Designing an antibody Fv against a helix-turn-helix protein

The starting design is an antibody Fv whose loops rest against helices and connecting turns of a helix-turn-helix protein from Acidaminococcaceae. Nothing here is measured; every structure and outcome is predicted.

Target: MDILEKECRRIGLNIMFRRKELQMTQETLASLSGVSRSRISDIERGREVFKISSLMLIAEALQIDYRELLK

Starting design: VH: QVQLVETGGGLVQPGGSLRLSCEASEITINKYPMTWVRQAPGKGLEWVSLIYPSGNTHLSDSLKGRFTVSRDNSKNTMNLEMNSLRAGDTAVYYCARLSVKKGGSFDVWGQGTTVTVSS VL: AIQLTQSPSSLSASVGDRVTITCQATHDIRSSLNWYQQKPGKAPKLLIYDASNLQTGVPSRFSGSGFGTTFTFTISSLQPEDIATYFCHQMENRTQIFGPGTKVEIK

Predicted complex (target, then binder):
């Protein structure tokens, strides 16, 4: 697959890894970010192309700069 | 013993301003989301604000434009600036620490500070 | 917006009685419901988080259950020190929603 699919998977894994590091459930991440739980699940699994605004809300809830999630 | 202490409450006239502070001791709040919750006499709990460790905030819609929340992580403190106060703002104001590990529950509360707005 | 209701609004029970309080959400919130105890003149104290998990140091006579829209909070054997108002609470979309509270008295 193209670069978009690979990048979405990588970023999704970074989100999931950080969330688990904080011992946070997907439901808590959804509640604290304002992004629906189903979208959190899809983003973590690399199944959704997402807006940068969603990434920024998620990063805020994960207590991390959103640029760290892009690495 | 006492882990969160609110200060700055008092008696103010309608239209006045007041600044509340929440200071942590013996615990760290600088890496936690923090909240203000208020309780009018004889009433239930009403959420006021959420502030992230970054300093970004989310306030109750009815209080936007009048209240501002801020934090100083180097001092382990949080503040609530209240302007254009009304009788309906009379309440005990609590600060609380949000636990992301415990479903976004508030695992530590202060003892509260009383704000009275005279009509 | 999510609203929480509680029933009953108040109750009186004898020491040793089983006490049950119900919280209802207007929409499915899965297990995202917390319970607090507030004794007269004191700040709230967390008892139960995520519907059924007991906070550290809370006596085992307290329990919670539920999923979706209906949640129950139970004191298996009421003690004199349990005189308090009990609140359910939920966070959604970065906002905090509290139930109106249930006042529990000994009689």
């Amino acid at each position: 697959m193209d670069i978009l699919e690979k990048e979405c998977r990588r970023i999704g894994l970074n989100i999931m890894f950080r969330r688990k590091e904080l011992q946070m459930t997907q439901e808590t991440l959804a509640s604290l970010s304002g992004v629906s739980r189903s979208r959190i699940s899809d983003i973590e699994r690399g199944r959704e192309v997402f807006k940068i605004s969603s990434l920024m809300l998620i990063a805020e809830a994960l207590q991390i700069d959103y640029r760290e999630l892009l690495k | 013993q006492v882990q969160l202490v609110e200060t700055g409450g008092g008696l103010v006239q309608p239209g006045g301003s007041l600044r509340l502070s929440c200071e942590a001791s013996e615990i760290t709040i600088n890496k936690y989301p923090m909240t203000w919750v208020r309780q009018a006499p004889g009433k239930g709990l009403e959420w006021v604000s959420l502030i992230y460790p970054s300093g970004n905030t989310h306030l109750s819609d009815s209080l936007k434009g009048r209240f501002t929340v801020s934090r100083d992580n180097s001092k382990n403190t949080m503040n609530l600036e209240m302007n254009s106060l009304r009788a309906g703002d009379t309440a005990v104001y609590y600060c609380a620490r949000l636990s992301v590990k415990k479903g976004g529950s508030f695992d530590v509360w202060g003892q509260g500070t009383t704000v009275t707005v005279s009509s | 917006a999510i609203q929480l209701t509680q029933s009953p609004s108040s109750l009186s029970a004898s020491v040793g009685d089983r006490v049950t309080i119900t919280c209802q959400a207007t929409h499915d919130i899965r297990s995202s419901l917390n319970w607090y105890q507030q004794k007269p003149g004191k700040a709230p104290k967390l008892l139960i988080y995520d519907a059924s998990n007991l906070q550290t140091g809370v006596p085992s006579r307290f329990s919670g259950s539920g999923f979706g829209t209906t949640f129950t909070f139970t004191i298996s054997s009421l003690q004199p020190e349990d005189i308090a108002t009990y609140f359910c609470h939920q966070m959604e979309n970065r906002t905090q929603i509290f139930g109106p509270g249930t006042k529990v008295e000994i009689k």

Numbering is sequential along each chain, and residues without a chain label are the target's. The heavy chain meets Gln23, Met24, Leu32, Glu60 and Gln63, while the light chain covers Glu27, Ser31 through Ser33, and Arg37. Each variant is built from the best design so far, called the reference.

Q: Tyrosine stands in place of light-chain Ser32, which hydrogen-bonds to Glu27, with alanine and serine in place of light-chain Asn93 and Arg94, both backbone partners of Ser31. Does predicted binding improve?

A: No, it regresses sharply. The pose changes, the tyrosine lies against Arg9 and Arg45, and both backbone bonds vanish. The bulky ring may not fit the original arrangement.

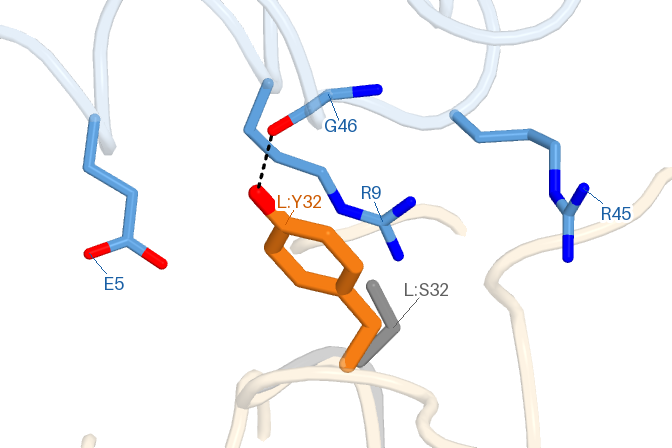
Tyrosine (orange) in place of light-chain Ser32 (gray), binders superimposed, near target Arg9 and Arg45 (blue). Here and below, any dashes link polar atoms that lie close in one sampled model; some don't hold up in repeat predictions, and the text doesn't count them.

Q: This variant has valine in place of heavy-chain Tyr52, and lysine and alanine in place of light-chain Arg30 and Asn93. The originals contact Leu32 and Glu60, Glu27 and Arg37, and Ser31, respectively. Is modelled binding more or less avid?

A: Far less avid, it seems. No reliable pose emerges, so contacts cannot explain why.

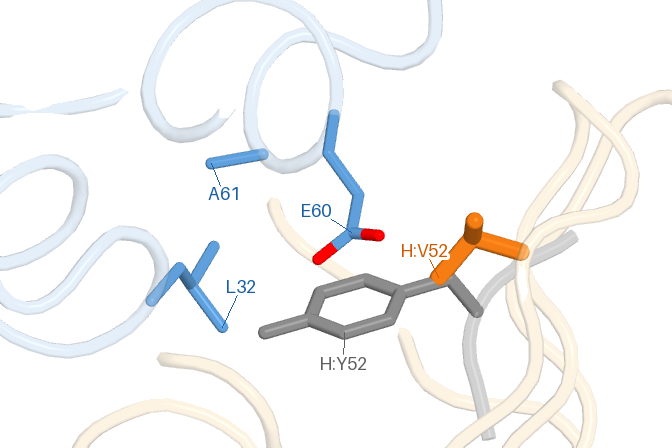
Valine in place of heavy-chain Tyr52, with Leu32, Glu60 and Ala61.

Q: Take arginine in place of heavy-chain His58, which lacks steady contact, and glycine in place of light-chain Arg30, which salt-bridges Glu27. Which is predicted to bind more tightly, variant or reference?

A: The reference, by far. The new arginine finds no partner and glycine only grazes Glu27, suggesting that the salt bridge matters.

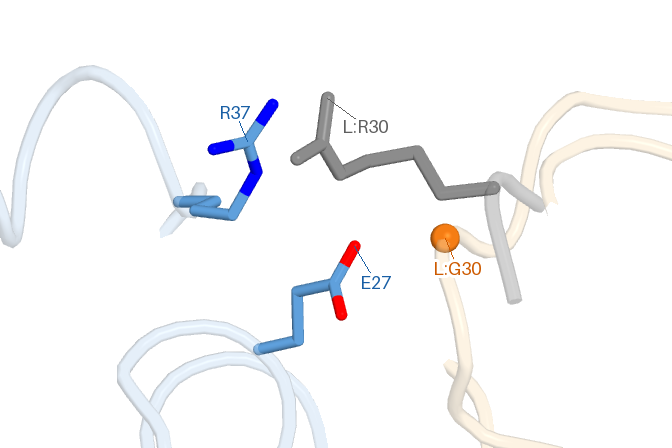
Glycine in place of light-chain Arg30, with Glu27 and Arg37.

Q: Proline goes in place of noncontacting heavy-chain Thr28, phenylalanine in place of heavy-chain Pro33, which brushes Leu32 and Gln63, and leucine in place of light-chain Met91, which contacts Ser31 and Leu32. Tell me if this compromises predicted binding.

A: It doesn't; it strengthens it, and all three substitutions are kept. The proline stays clear and the leucine preserves methionine's contacts, while phenylalanine settles against Leu32, Ala61 and Gln63. Covering that partly nonpolar patch plausibly outweighs losses elsewhere, including light-chain Ser32's bond to Glu27, though no substitution is tested alone.

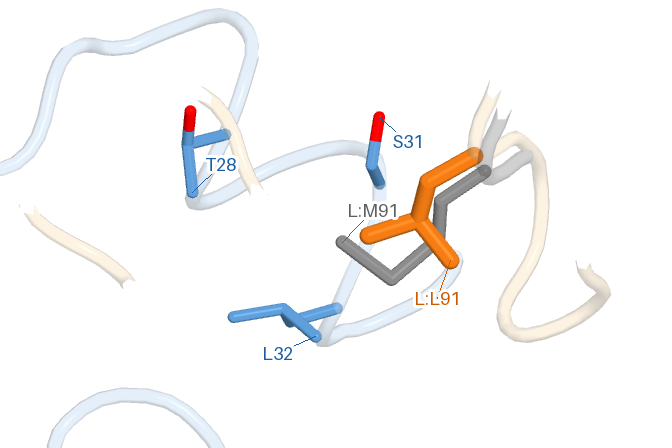
Leucine in place of light-chain Met91, with Thr28, Ser31 and Leu32.

Q: Consider glutamine in place of heavy-chain Ser54, which hydrogen-bonds to Glu60, and aspartate in place of heavy-chain Val100, which leans on Met24. Is this a predicted improvement?

A: No, a large regression. Glutamine trades Glu60 for the backbone of Gln63 and Ile64. Aspartate bonds to Gln63 but remains against nonpolar Met24, where shielding a charge from water is probably costly.

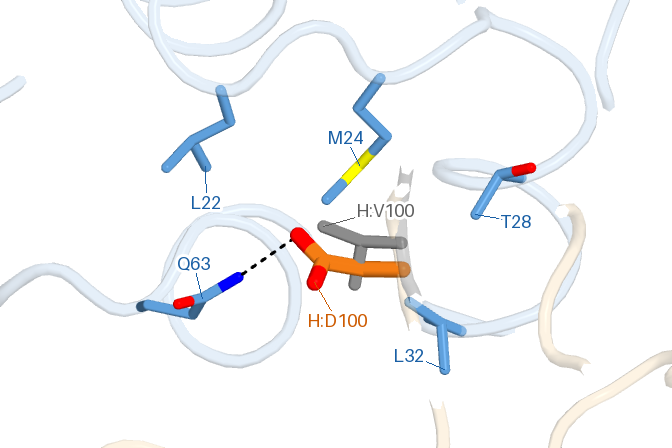
Aspartate in place of heavy-chain Val100, with Met24, Leu32 and Gln63.

Q: Neither heavy-chain Phe106 nor light-chain Thr95 steadily touches the target. With leucine and arginine in their respective places, is modelled binding more or less avid?

A: More avid, it seems, and both are carried forward. Neither new residue makes steady contact, so any effect is presumably indirect.

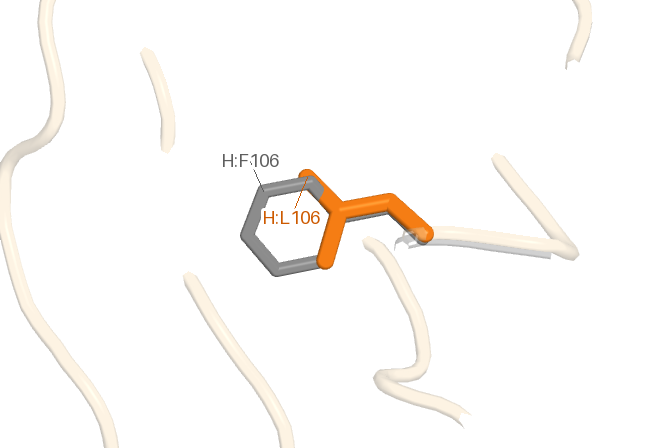
Leucine in place of heavy-chain Phe106, with no target residue close enough to show.

Q: Put leucine in place of heavy-chain Lys101, which contacts Gln23, serine in place of heavy-chain Gly104, which grazes Thr28, and lysine in place of light-chain Arg94, which meets Ser31 through Ser33. Is the variant or the reference expected to bind more tightly?

A: The reference, by a wide margin. The contacts are essentially unchanged and leave this unexplained.

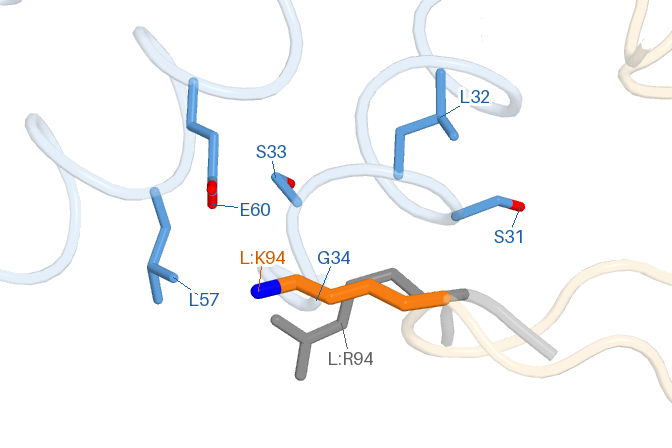
Lysine in place of light-chain Arg94, with Ser31, Leu32 and Ser33.

Q: Arginine stands in place of heavy-chain Ser54, a hydrogen-bond partner of Glu60, and aspartate in place of noncontacting light-chain Gln96. Tell me if predicted binding suffers.

A: It doesn't; it strengthens, and this variant becomes the reference. Arginine stretches along Gln63 and Ile64, forming salt bridges with both Glu60 and Asp65. A long, positive side chain spanning two acids is the likely reason, though the aspartate, with no steady contact, could contribute indirectly.

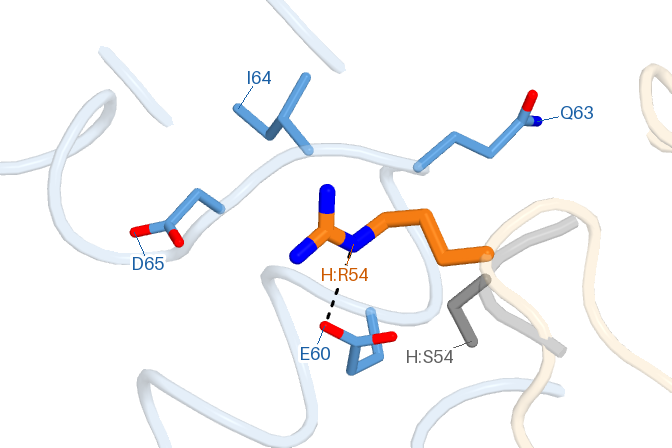
Arginine in place of heavy-chain Ser54, with Glu60, Gln63, Ile64 and Asp65.

Q: Leucine goes in place of heavy-chain Tyr52, which bonds to Leu32's backbone and rests on Glu60, and glutamine in place of heavy-chain Gly104, which brushes Thr28. Does computed binding improve?

A: No, it regresses. Glutamine gains a hydrogen bond to Thr28, but leucine, lying against Glu60 and Gln63, has no hydroxyl to offer Leu32. Heavy-chain Phe33 also leaves Ala61 and Gln63, so the losses probably outweigh the gains.

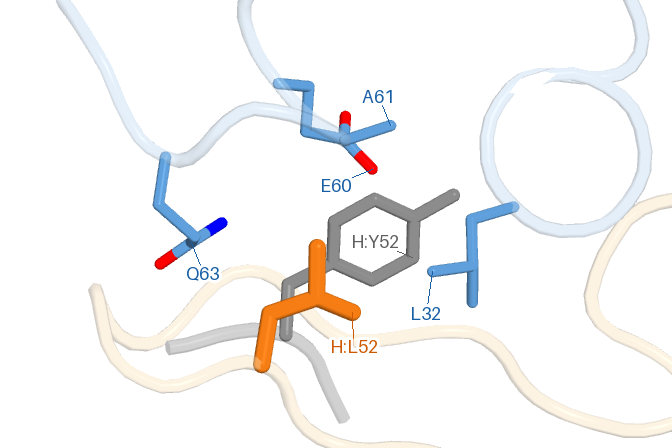
Leucine in place of heavy-chain Tyr52, with Leu32, Glu60 and Gln63.

Q: Heavy-chain Phe33 covers Leu32, Ala61 and Gln63, and heavy-chain Asn56 hydrogen-bonds to Glu60. With leucine and glycine in their respective places, is predicted binding more or less avid?

A: Less avid, it seems. Leucine misses Ala61, glycine holds Glu60 only through its backbone, and heavy-chain Arg54 loses its Glu60 salt bridge. The smaller residues appear to loosen this cluster.

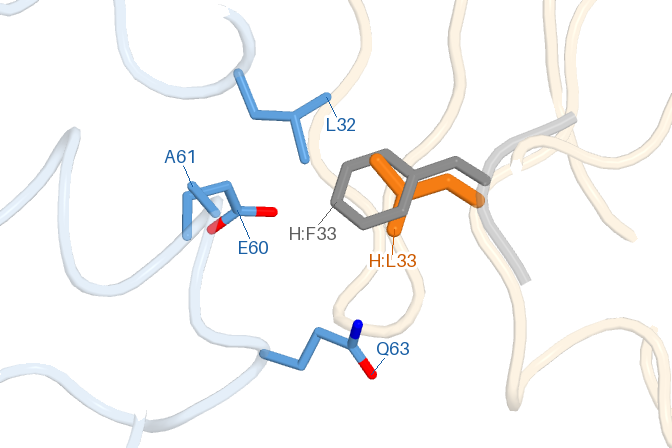
Leucine in place of heavy-chain Phe33, with Leu32, Ala61 and Gln63.

Q: Take lysine in place of heavy-chain Tyr52, which contacts Leu32 and Glu60, and histidine in place of light-chain Arg30, which contacts Glu27 and Arg37. Which is modelled as binding more tightly, variant or reference?

A: The reference, by far. Lysine only skims Leu32 and Glu60, and histidine keeps just Arg37. Losing both the Leu32 hydrogen bond and the Glu27 salt bridge is the probable cause.

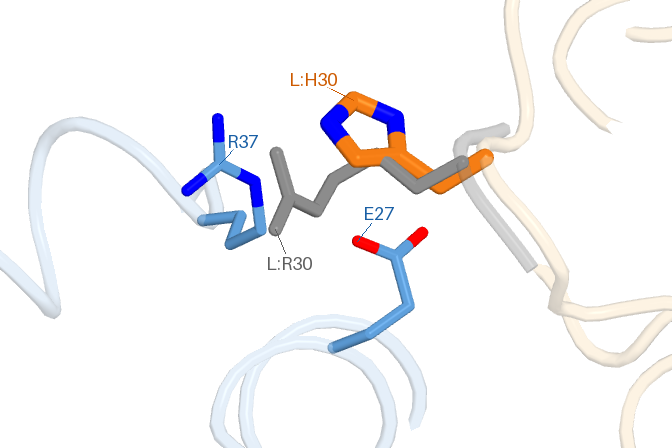
Histidine in place of light-chain Arg30, with Glu27 and Arg37.

Q: Isoleucine goes in place of noncontacting heavy-chain Ser105, and aspartate in place of light-chain Arg30, which pairs with Glu27 but sits near like-charged Arg37. Tell me if this compromises predicted binding.

A: Yes, it does. Isoleucine stays clear, and aspartate salt-bridges Arg37 instead of Glu27. Glu27 may be the more valuable partner, although heavy-chain Leu98 also loses contact with Leu32.

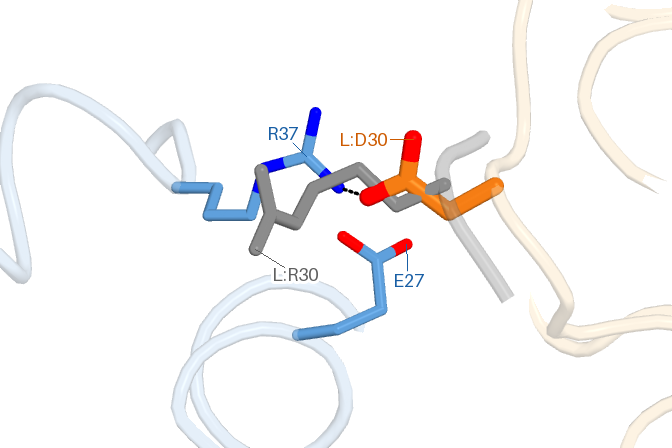
Aspartate in place of light-chain Arg30, with Glu27 and Arg37.

Q: Consider valine in place of heavy-chain Arg54, which bridges Glu60 and Asp65, and glycine in place of light-chain Leu91, which contacts Ser31 and Leu32. Is this a predicted improvement?

A: No, a large regression. The Fv cannot be placed reliably, perhaps because both chains lose an anchor at once.

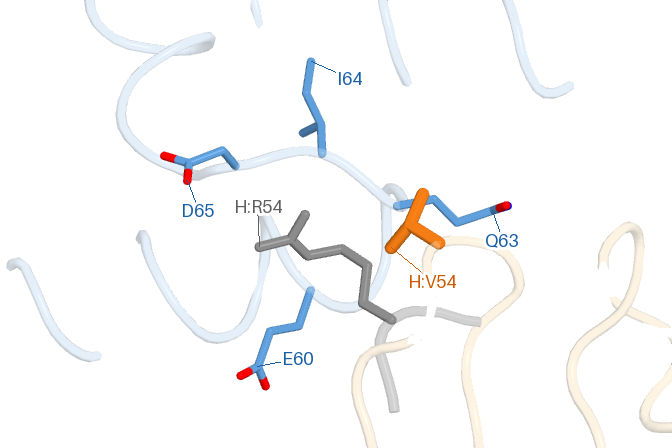
Valine in place of heavy-chain Arg54, with Glu60 and Asp65.

Q: Heavy-chain Gly103 grazes Thr28, and light-chain Ser32 grazes Glu27. With histidine and arginine in their respective places, is computed binding more or less avid?

A: Less avid, it seems. Histidine merely brushes Thr25 and Thr28, while arginine meets Glu27 and bonds to Ser31. Light-chain Asn93 loses its backbone bond to Ser31, possibly through crowding.

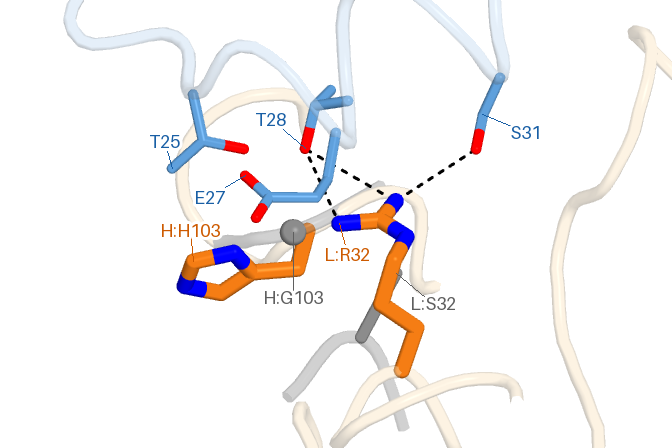
Arginine in place of light-chain Ser32 and histidine in place of heavy-chain Gly103, with Thr25, Glu27, Thr28 and Ser31.

Q: Put histidine in place of heavy-chain Arg54, partner of Glu60 and Asp65, and valine in place of heavy-chain Gly103, beside Thr28. Is the variant or the reference predicted to bind more tightly?

A: The reference, by a wide margin. Valine skims Thr25 and Thr28. Histidine, shorter than arginine and mostly neutral, touches only Glu60, and losing both salt bridges likely hurts.

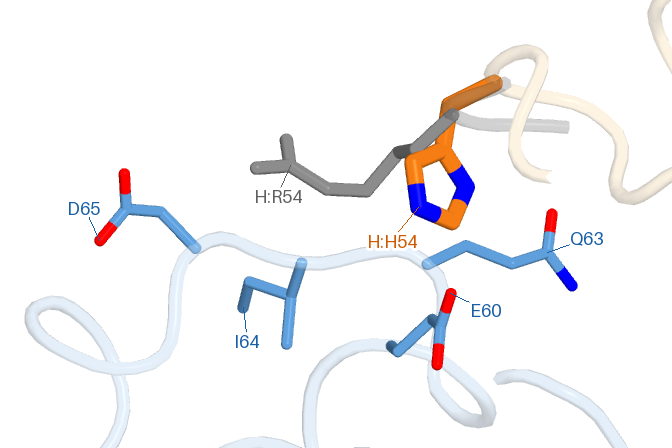
Histidine in place of heavy-chain Arg54, with Glu60 and Asp65.

The best design carries heavy-chain Pro28, Phe33, Arg54 and Leu106 with light-chain Leu91, Arg95 and Asp96. Its interface is confidently modelled, and it is predicted to bind far better than the start.

Final design: VH: QVQLVETGGGLVQPGGSLRLSCEASEIPINKYFMTWVRQAPGKGLEWVSLIYPRGNTHLSDSLKGRFTVSRDNSKNTMNLEMNSLRAGDTAVYYCARLSVKKGGSLDVWGQGTTVTVSS VL: AIQLTQSPSSLSASVGDRVTITCQATHDIRSSLNWYQQKPGKAPKLLIYDASNLQTGVPSRFSGSGFGTTFTFTISSLQPEDIATYFCHQLENRRDIFGPGTKVEIK

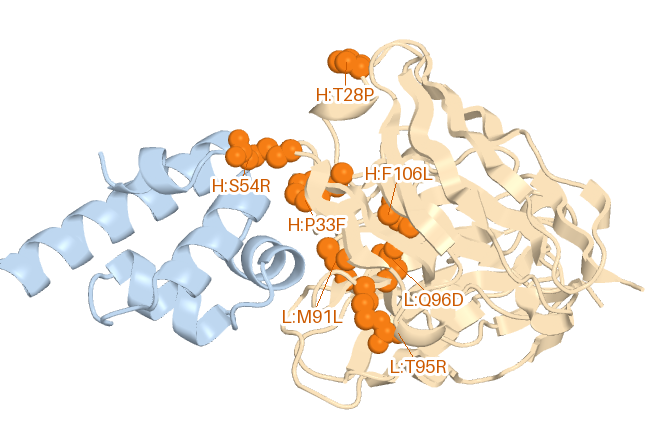
The final complex, target pale blue and binder pale orange, with substituted side chains as orange spheres.

Because substitutions come in groups, single-position preferences remain inferences. The predictions favor nonpolar cover for Leu32 from heavy-chain Phe33 and Leu98 and light-chain Leu91, and for Met24 from heavy-chain Val100. They favor long, positive side chains facing the acids: heavy-chain Arg54 for Glu60 and Asp65, and light-chain Arg30 for Glu27. Hydrogen bonds complete the site, from heavy-chain Tyr52 to Leu32's backbone, heavy-chain Asn56 to Glu60, and the backbones of light-chain Leu91, Asn93 and Arg94 to Ser31. The predictions disfavor shrinking these anchors, placing an acid against Met24, and enlarging light-chain Ser32 or heavy-chain Gly103 and Gly104.